Client: What is the target, and where does the binder sit?

Consultant: It is an antiterminator Q family protein from Hafnia, possibly a single domain. The site is a largely helical surface with adjoining loops, mixing hydrophobic and charged side chains.

Client: The binder is a nanobody, and both chains are numbered sequentially.

Target: MRDIQKVLDMWGAWVASDSNGVDWPRVAAGFKGITPPPRKSRQQCCDDDGIAIDTAVGRLKNHNYDSYELLILYYVLRVPFRKIGKMKHCSDTHICKRIQAAEGFIDGCLAMAGITLELDC

Starting nanobody: QVQLQESGGGLVQPGGSLRLSCAASGDTRRIRIVGWYRQAPGHQRELVAVKVNEDLTIYTESVKGRFTISRDNARKMVYLQMNSLKPEDTAVYYCNAKVPLPSYGSGDLYDYWGQGTQVTVSS

Predicted starting complex, target first:
């Protein structure tokens, strides 16, 4: 059984961090998500895991853009459910349920593609 | 270290427009995410707009379709175009830049803030 919340938490850290596999110094035009060199600290998923999860998140983006925004707010920007609810004029319970559905979508994408992540071990 | 300086605030009538500017200086190459937040008296600071990457911009619901965040990397500027302004948009607006922390806990982001610029929408 995959812990999808752990998976997305580590993906969010990977997206936000300076270690998501884009080579220095290639970003001259601004922020393309990666600027600093990789870190060796915990919480980083490897680049292969990050790319696999990011592909599934891209499928969510095409399927339900609003759910994709919620994953970014919660897992990358670390905005708590209460504040997301204020932004969206929804209860925190409603936001929680929508994020759970998005988590299920990602988990389903990974399972359907037969993906085994390093972090699953 | 990053320094942010806002400008362009002022008094405007309902329905009017303002363009806020934010000049970034210092170690700007590490800025991952930029945004605008606002704080009205007696309220907590709230997110207005965040530009997460070239493809994703997130707005609080009350400003969608009226406000546009943009970024000029060459000039190290962040802008907020505010159209169709309403009295409820009255607040101090803060420029924000998020930089990755080299921490052991996670991909935490450190926030740099400007000093704020007052926007007042009143007849």
């Amino acid at each position: 059984m995959r812990d999808i919340q752990k998976v997305l938490d580590m993906w969010g850290a990977w997206v936000a961090s300076d270690s998501n596999g884009v080579d220095w110094p290639r970003v001259a035009a601004g922020f393309k998500g990666i600027t600093p060199p990789p870190r060796k600290s915990r919480q980083q998923c490897c680049d292969d895991d990050g790319i696999a999860i990011d592909t599934a998140v891209g499928r969510l983006k095409n399927h339900n853009y609003d759910s994709y925004e919620l994953l970014i707010l919660y897992y990358v920007l670390r905005v708590p459910f209460r504040k997301i609810g204020k932004m969206k004029h929804c209860s925190d319970t409603h936001i929680c349920k929508r994020i759970q559905a998005a988590e299920g979508f990602i988990d389903g994408c990974l399972a359907m593609a037969g993906i085994t992540l390093e972090l699953d071990c | 270290q990053v320094q942010l300086q806002e400008s362009g605030g002022g008094l405007v009538q309902p329905g009017g427009s303002l363009r806020l500017s934010c000049a970034a200086s210092g170690d700007t190459r590490r800025i991952r995410i930029v945004g605008w937040y606002r704080q009205a008296p007696g309220h907590q600071r709230e997110l207005v707009a965040v530009k997460v990457n070239e493809d994703l911009t997130i707005y609080t619901e009350s400003v969608k379709g009226r406000f546009t965040i943009s970024r000029d990397n060459a000039r190290k500027m962040v802008y907020l175009q505010m159209n169709s302004l309403k009295p409820e948009d009255t607040a101090v607006y803060y420029c924000n830049a998020k930089v990755p922390l080299p921490s052991y806990g996670s991909g935490d982001l450190y926030d740099y803030w400007g000093q704020g610029t007052q926007v007042t929408v009143s007849s």

Consultant: All structures and binding effects here are computed predictions, not experimental measurements.

Client: What about glutamate in place of Arg29 and lysine in place of Arg32, in the nanobody's CDR1, with arginine in place of Leu101 in CDR3?

Consultant: This variant comes out ahead in the prediction and becomes the parent sequence. Lys32 keeps arginine's hydrogen bond to the target's Val15 backbone, adds one to Ser17's backbone and rests against Ala16. Glu29 loses a faint contact, while Arg101 gains faint ones. The pose shifts, and the binder's Gly105 gains a backbone hydrogen bond with the target's Gln44. Lysine's compact tip may suit this backbone stretch, but no mutation can be credited alone.

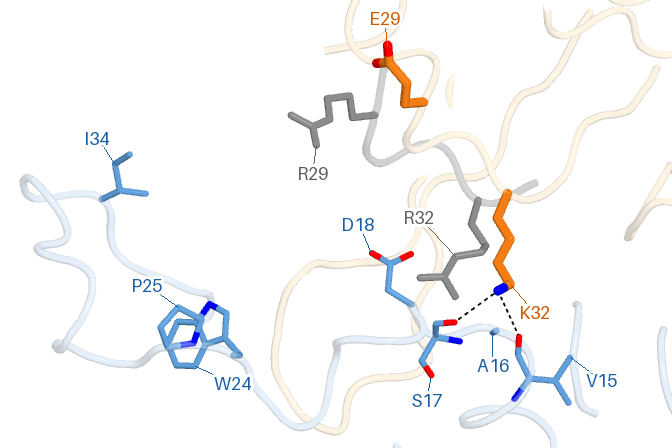
Lys32 and Glu29 near the target's Val15, Ser17 and Trp24, with old side chains gray, new ones orange and target residues blue. Throughout, dashed lines are the polar contacts of just the one model drawn; the text goes by what most predictions agree on, which may be fewer bonds.

Client: And tryptophan in place of Leu56 in CDR2, with arginine in place of Pro102 and tryptophan in place of Tyr104 in CDR3?

Consultant: The variant falls far behind in the prediction, with no reliable placement on the target. Leu56 sits against the target's Tyr65, Tyr68 and Ile72, whereas the other two have little or no contact. Tryptophan might crowd that patch, or losing proline might loosen CDR3.

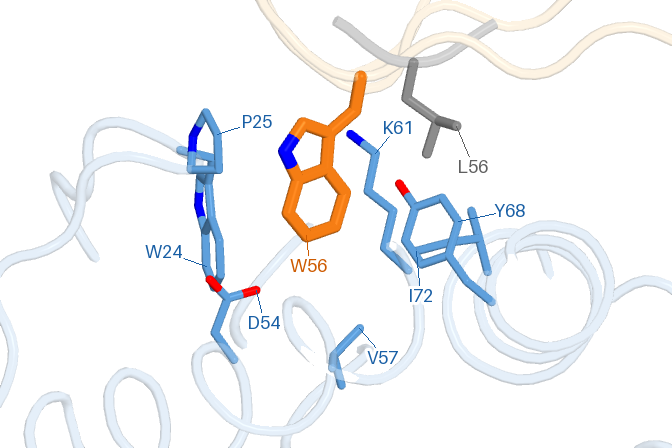
Tryptophan in place of Leu56, near the target's Tyr68 and Ile72.

Client: How about tyrosine in place of Leu56, threonine in place of Ser103 and serine in place of Tyr104?

Consultant: That comes out behind in the prediction. Tyr56 keeps the target's Tyr68 and Ile72, reaches Val15 and hydrogen-bonds to Asp54, while neither CDR3 replacement makes steady contact. The pose moves, adding polar contacts but separating the binder's Val52 and Thr60 from the target's Ile72 and Met87. The gains may not repay that lost packing.

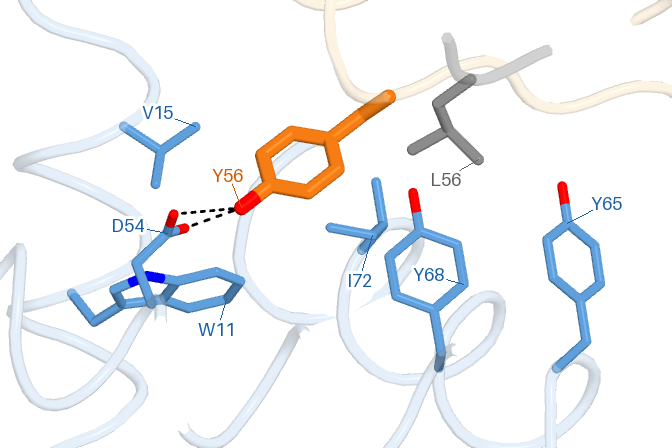
Tyrosine in place of Leu56, near the target's Val15, Asp54 and Tyr68.

Client: Within CDR3, what about valine in place of Arg101, arginine in place of Ser103 and tyrosine in place of Gly107?

Consultant: The prediction puts it far behind. Val101 and Arg103 have no lasting contact. Where glycine only grazes the target, Tyr107 meets Ala13, Ala16 and Arg78 and hydrogen-bonds to the Gly12 and Val76 backbones. But the nanobody shifts, losing its Arg30 salt bridge to the target's Asp18 and its Val52 contact with Ile72. Accommodating the ring may disturb the wider interface.

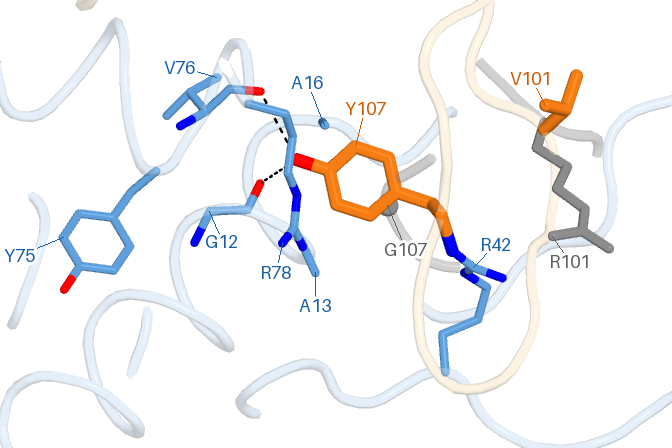
Tyr107 and Val101, with the target's Ala13, Ala16 and Arg78.

Client: And threonine in place of Pro100, threonine in place of Ser103 and histidine in place of Tyr104?

Consultant: This variant is behind in the prediction. Pro100 lies against the target's Ser17 and Asp18; threonine keeps only Asp18. His104 settles against the target's Asp23, but the binder's Gly105 and Asp108 lose their bonds to Gln44 and Arg78. Proline's rigidity may help organize CDR3, though it is not tested alone.

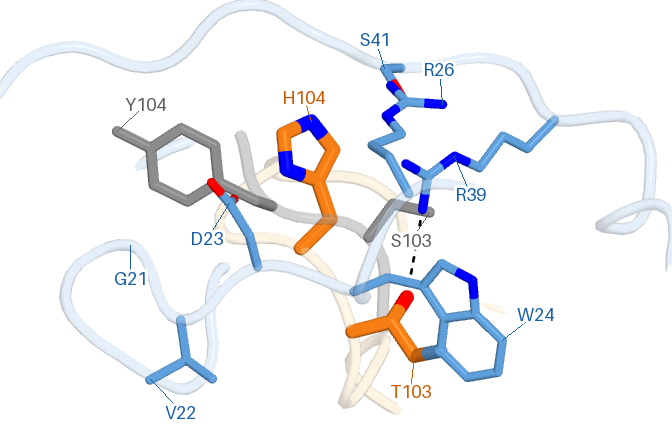
His104 and Thr103, near the target's Asp23 and Trp24.

Client: What happens with tyrosine in place of Lys32, valine in place of Tyr59 in CDR2, and tyrosine in place of Ser103?

Consultant: It lands far behind in the prediction, and no dependable complex emerges. Tyr59 only brushes the target's Met87, and Ser103 has no steady partner. Losing Lys32's hydrogen bonds to the target backbone is a plausible cause, since a rigid ring cannot easily imitate a flexible amine.

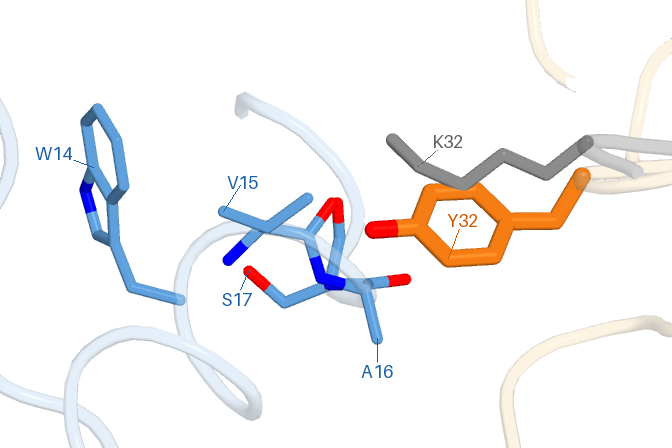
Tyrosine in place of Lys32, laid onto the parent's pose beside the target's Val15, Ala16 and Ser17.

Client: Consider proline in place of Ile58 and serine in place of Tyr59 in CDR2, plus threonine in place of Ser106 in CDR3.

Consultant: These come out far behind in the prediction, leaving the pose unresolved. Ile58 nestles against the target's Glu69, Ile72 and Leu73, while the other two touch only lightly. Proline would shrink that hydrophobic contact and could distort the strand, although the three effects cannot be separated.

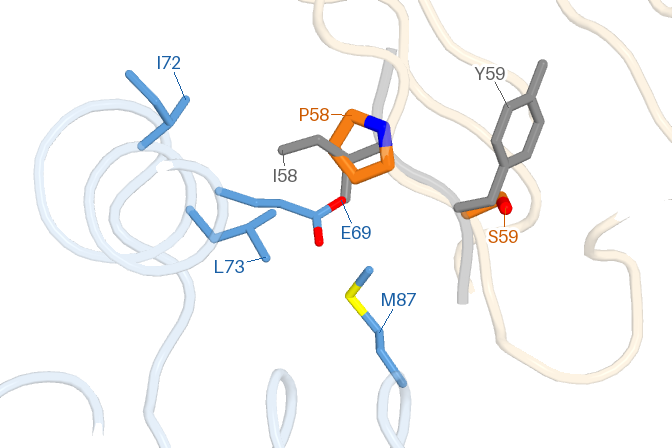
Pro58 and Ser59, with the target's Glu69, Ile72, Leu73 and Met87.

Client: What about isoleucine in place of Thr57 in CDR2, alone?

Consultant: In the prediction, it comes out behind. Threonine just grazes the target's Glu69; Ile57 makes a hydrogen bond to Tyr65 through its backbone, which needs no hydrophobic side chain. Meanwhile, the binder's Val52 loses the target's Ile72, and Gly105 loses its bond to Gln44. Those losses probably outweigh the gain.

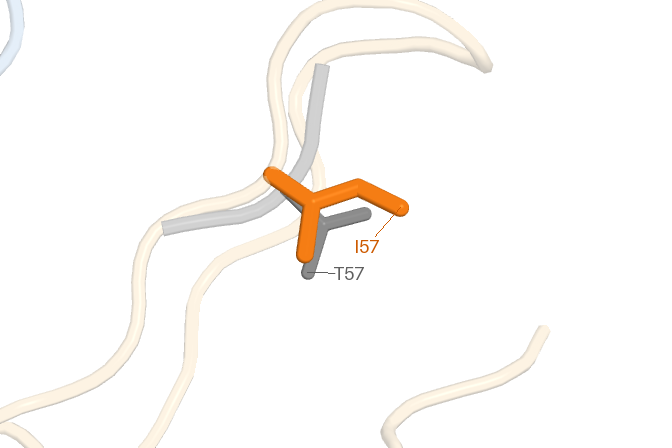
Isoleucine in place of Thr57, with the old binder laid onto the new pose and no target residue close enough to draw.

Client: And threonine in place of Leu56?

Consultant: That comes out ahead in the prediction and is carried forward in the parent sequence. Leucine leans on the target's Tyr65, Tyr68 and Ile72; threonine concentrates on Tyr68, both touching it and hydrogen-bonding to it. A small side chain offering a methyl and a hydroxyl seems to suit tyrosine's mixed character. The gain comes despite the binder's Asp108 losing its salt bridge to the target's Arg78.

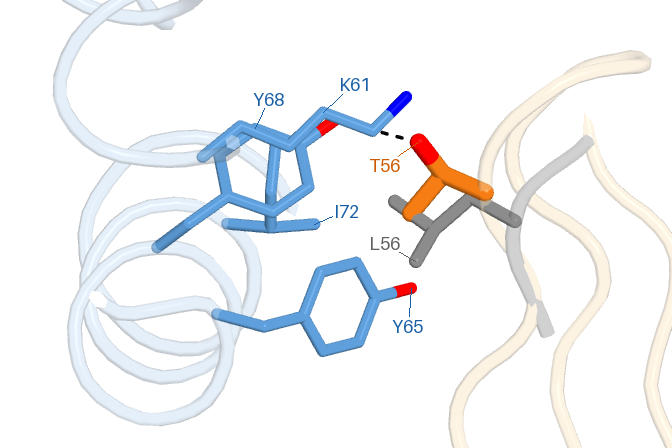
Threonine in place of Leu56, beside the target's Tyr65, Tyr68 and Ile72.

Client: How does arginine in place of Gly107 fare?

Consultant: It drops behind in the prediction. In the current parent, Gly107's backbone hydrogen-bonds to the target's Arg42. Arginine trades that for contact with Ala13. Glycine may allow a close backbone approach that a side chain obstructs, and added positive charge near the target's Arg42 could also hurt.

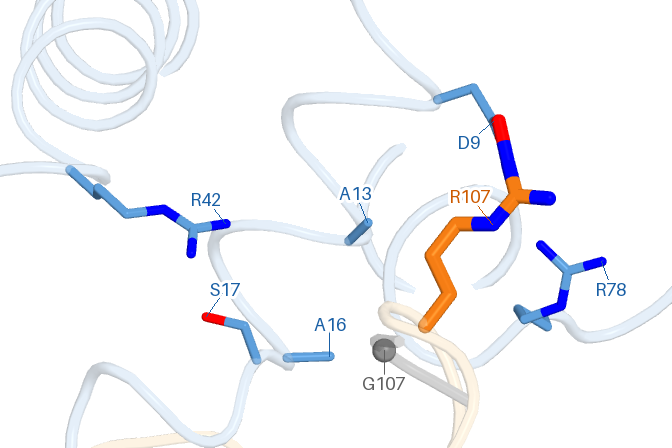
Arginine in place of Gly107, near the target's Ala13 and Arg42.

Client: What about isoleucine in place of Asp55 and leucine in place of Ile58 in CDR2, with threonine in place of Gly107?

Consultant: The prediction leaves this variant far behind, without a trustworthy binding position. Asp55 only skims the target's Lys61 and Tyr65, but the other mutations alter established contacts. Leucine's different branching may fit the target's Ile72 and Leu73 poorly, and threonine may hinder the backbone bond to Arg42.

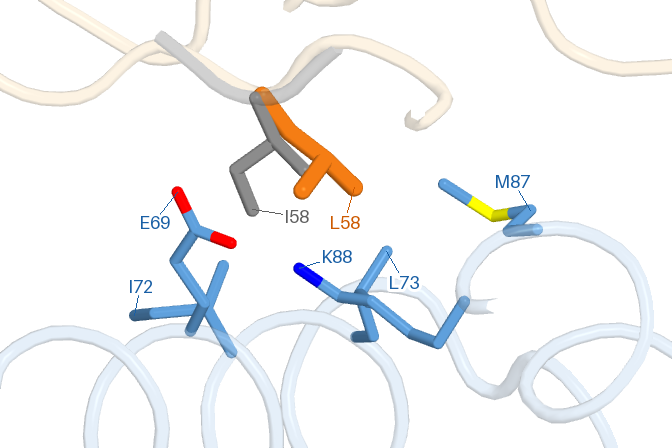
Leucine in place of Ile58, laid onto the parent's pose near the target's Glu69, Ile72 and Leu73.

Client: And tryptophan in place of Asp55, phenylalanine in place of Tyr104 and tyrosine in place of Gly105?

Consultant: Together they come out behind in the prediction. Phe104 exchanges a faint contact with the target's Lys40 for packing against Trp24, and the binder's Asp108 regains Arg78. Trp55 and Tyr105 remain peripheral, like their predecessors. The contacts do not explain the setback, though poorly buried aromatic rings could be a burden.

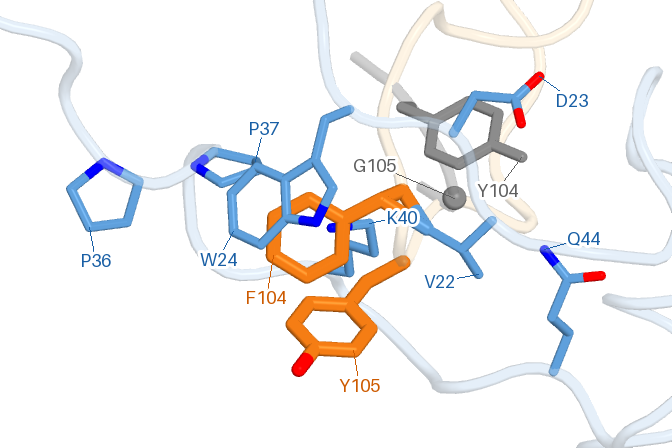
Phe104 and Tyr105, near the target's Trp24, Lys40 and Gln44.

Client: What about lysine in place of Arg30 in CDR1?

Consultant: It comes out about level in the prediction, so the parent sequence stays. Arginine's salt bridge to the target's Asp18 disappears, and lysine finds no steady partner, but the binder's Asp108 pairs with the target's Arg78 again. The bridges may compensate for each other, or neither may contribute much.

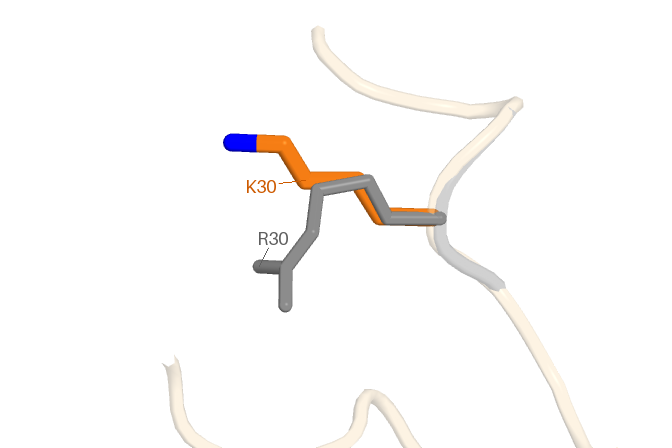
Lysine in place of Arg30, with the old binder laid onto the new pose and no target residue near enough to show.

Client: How about leucine in place of Asp55, leucine in place of Tyr104 and arginine in place of Gly105?

Consultant: This combination is far behind in the prediction. Leu104 gains a backbone hydrogen bond to the target's Gln44, while Leu55 and Arg105 stay marginal. Such modest contact changes leave the large drop unexplained. Removing a negative charge near the target's Lys61 and adding a positive one near Arg42 might contribute.

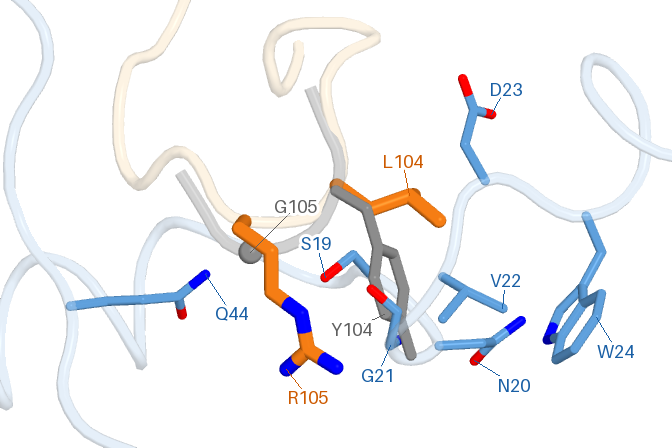
Leu104 and Arg105, with the old binder laid onto the new pose, near the target's Asp23, Trp24 and Gln44.

Client: And tyrosine in place of Val50 in CDR2?

Consultant: That single mutation comes out far behind in the prediction, with no credible docked arrangement. Valine rests against the target's Leu77. This hydrophobic contact probably leaves too little room for a large ring with a polar tip.

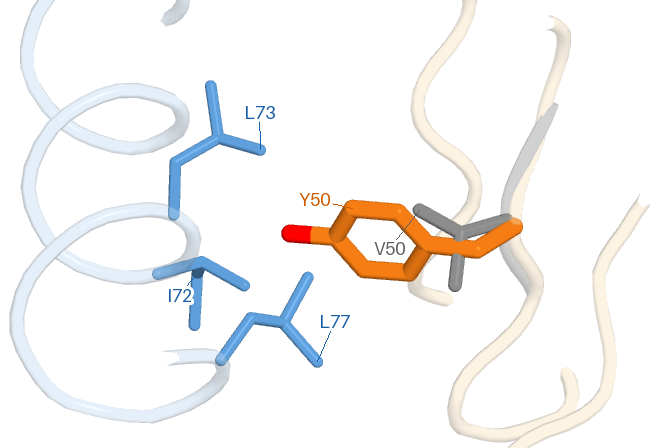
Tyrosine in place of Val50, laid onto the parent's pose near the target's Ile72, Leu73 and Leu77.

Client: What about tryptophan in place of Asp108 in CDR3?

Consultant: The variant comes out behind in the prediction. Aspartate only brushes the target's Arg42; tryptophan lies against Pro38 and Arg42 and hydrogen-bonds to Lys40's backbone. However, the pose shifts, and a negative charge is lost from a basic neighborhood. Either could offset the extra contact.

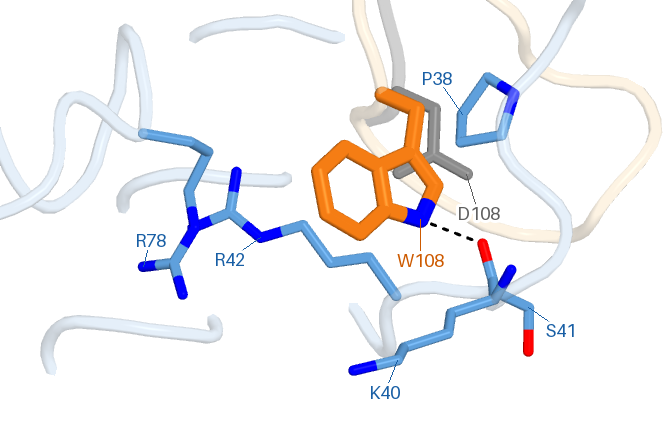
Tryptophan in place of Asp108, with the old binder laid onto the new pose, near the target's Pro38, Lys40 and Arg42.

Client: Which design is best overall?

Consultant: The one carrying Glu29, Lys32, Thr56 and Arg101. It comes out far ahead of the starting nanobody in the prediction, with a confidently modelled interface.

Final nanobody: QVQLQESGGGLVQPGGSLRLSCAASGDTERIKIVGWYRQAPGHQRELVAVKVNEDTTIYTESVKGRFTISRDNARKMVYLQMNSLKPEDTAVYYCNAKVPRPSYGSGDLYDYWGQGTQVTVSS

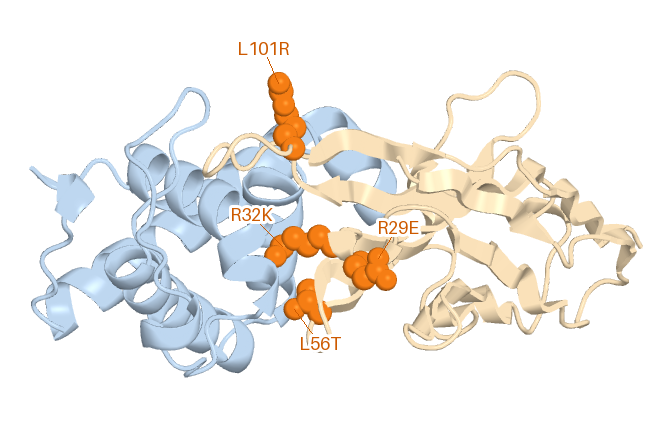
The final complex, with the target pale blue, the binder pale orange and side chains differing from the start as orange spheres.

Client: So what does this target want from a binder?

Consultant: The predictions favor compact hydrophobic side chains against its Ile72, Leu73 and Leu77, supplied by the binder's Ile33, Val50, Val52 and Ile58. The binder's Leu47, Thr60 and Glu61 hold the target's Met87 region through packing and backbone hydrogen bonds.

Around that core, they favor a small hydroxyl-bearing residue at binder position 56 for the target's Tyr68, a flexible hydrogen-bond donor at 32 for the Val15 and Ser17 backbones, and glycine at 107 beside Arg42. The binder's Pro100 and Leu109 cover the target's Ala16 to Asp18, while individual salt bridges appear more negotiable.

The predictions disfavor tyrosine at binder position 50, isoleucine at 57, arginine at 107 and tryptophan at 108. Bulk at 56 and replacements at 55 or 58 also look risky, though only from combined mutations. Above all, they suggest avoiding new contacts that come at the expense of the existing fit.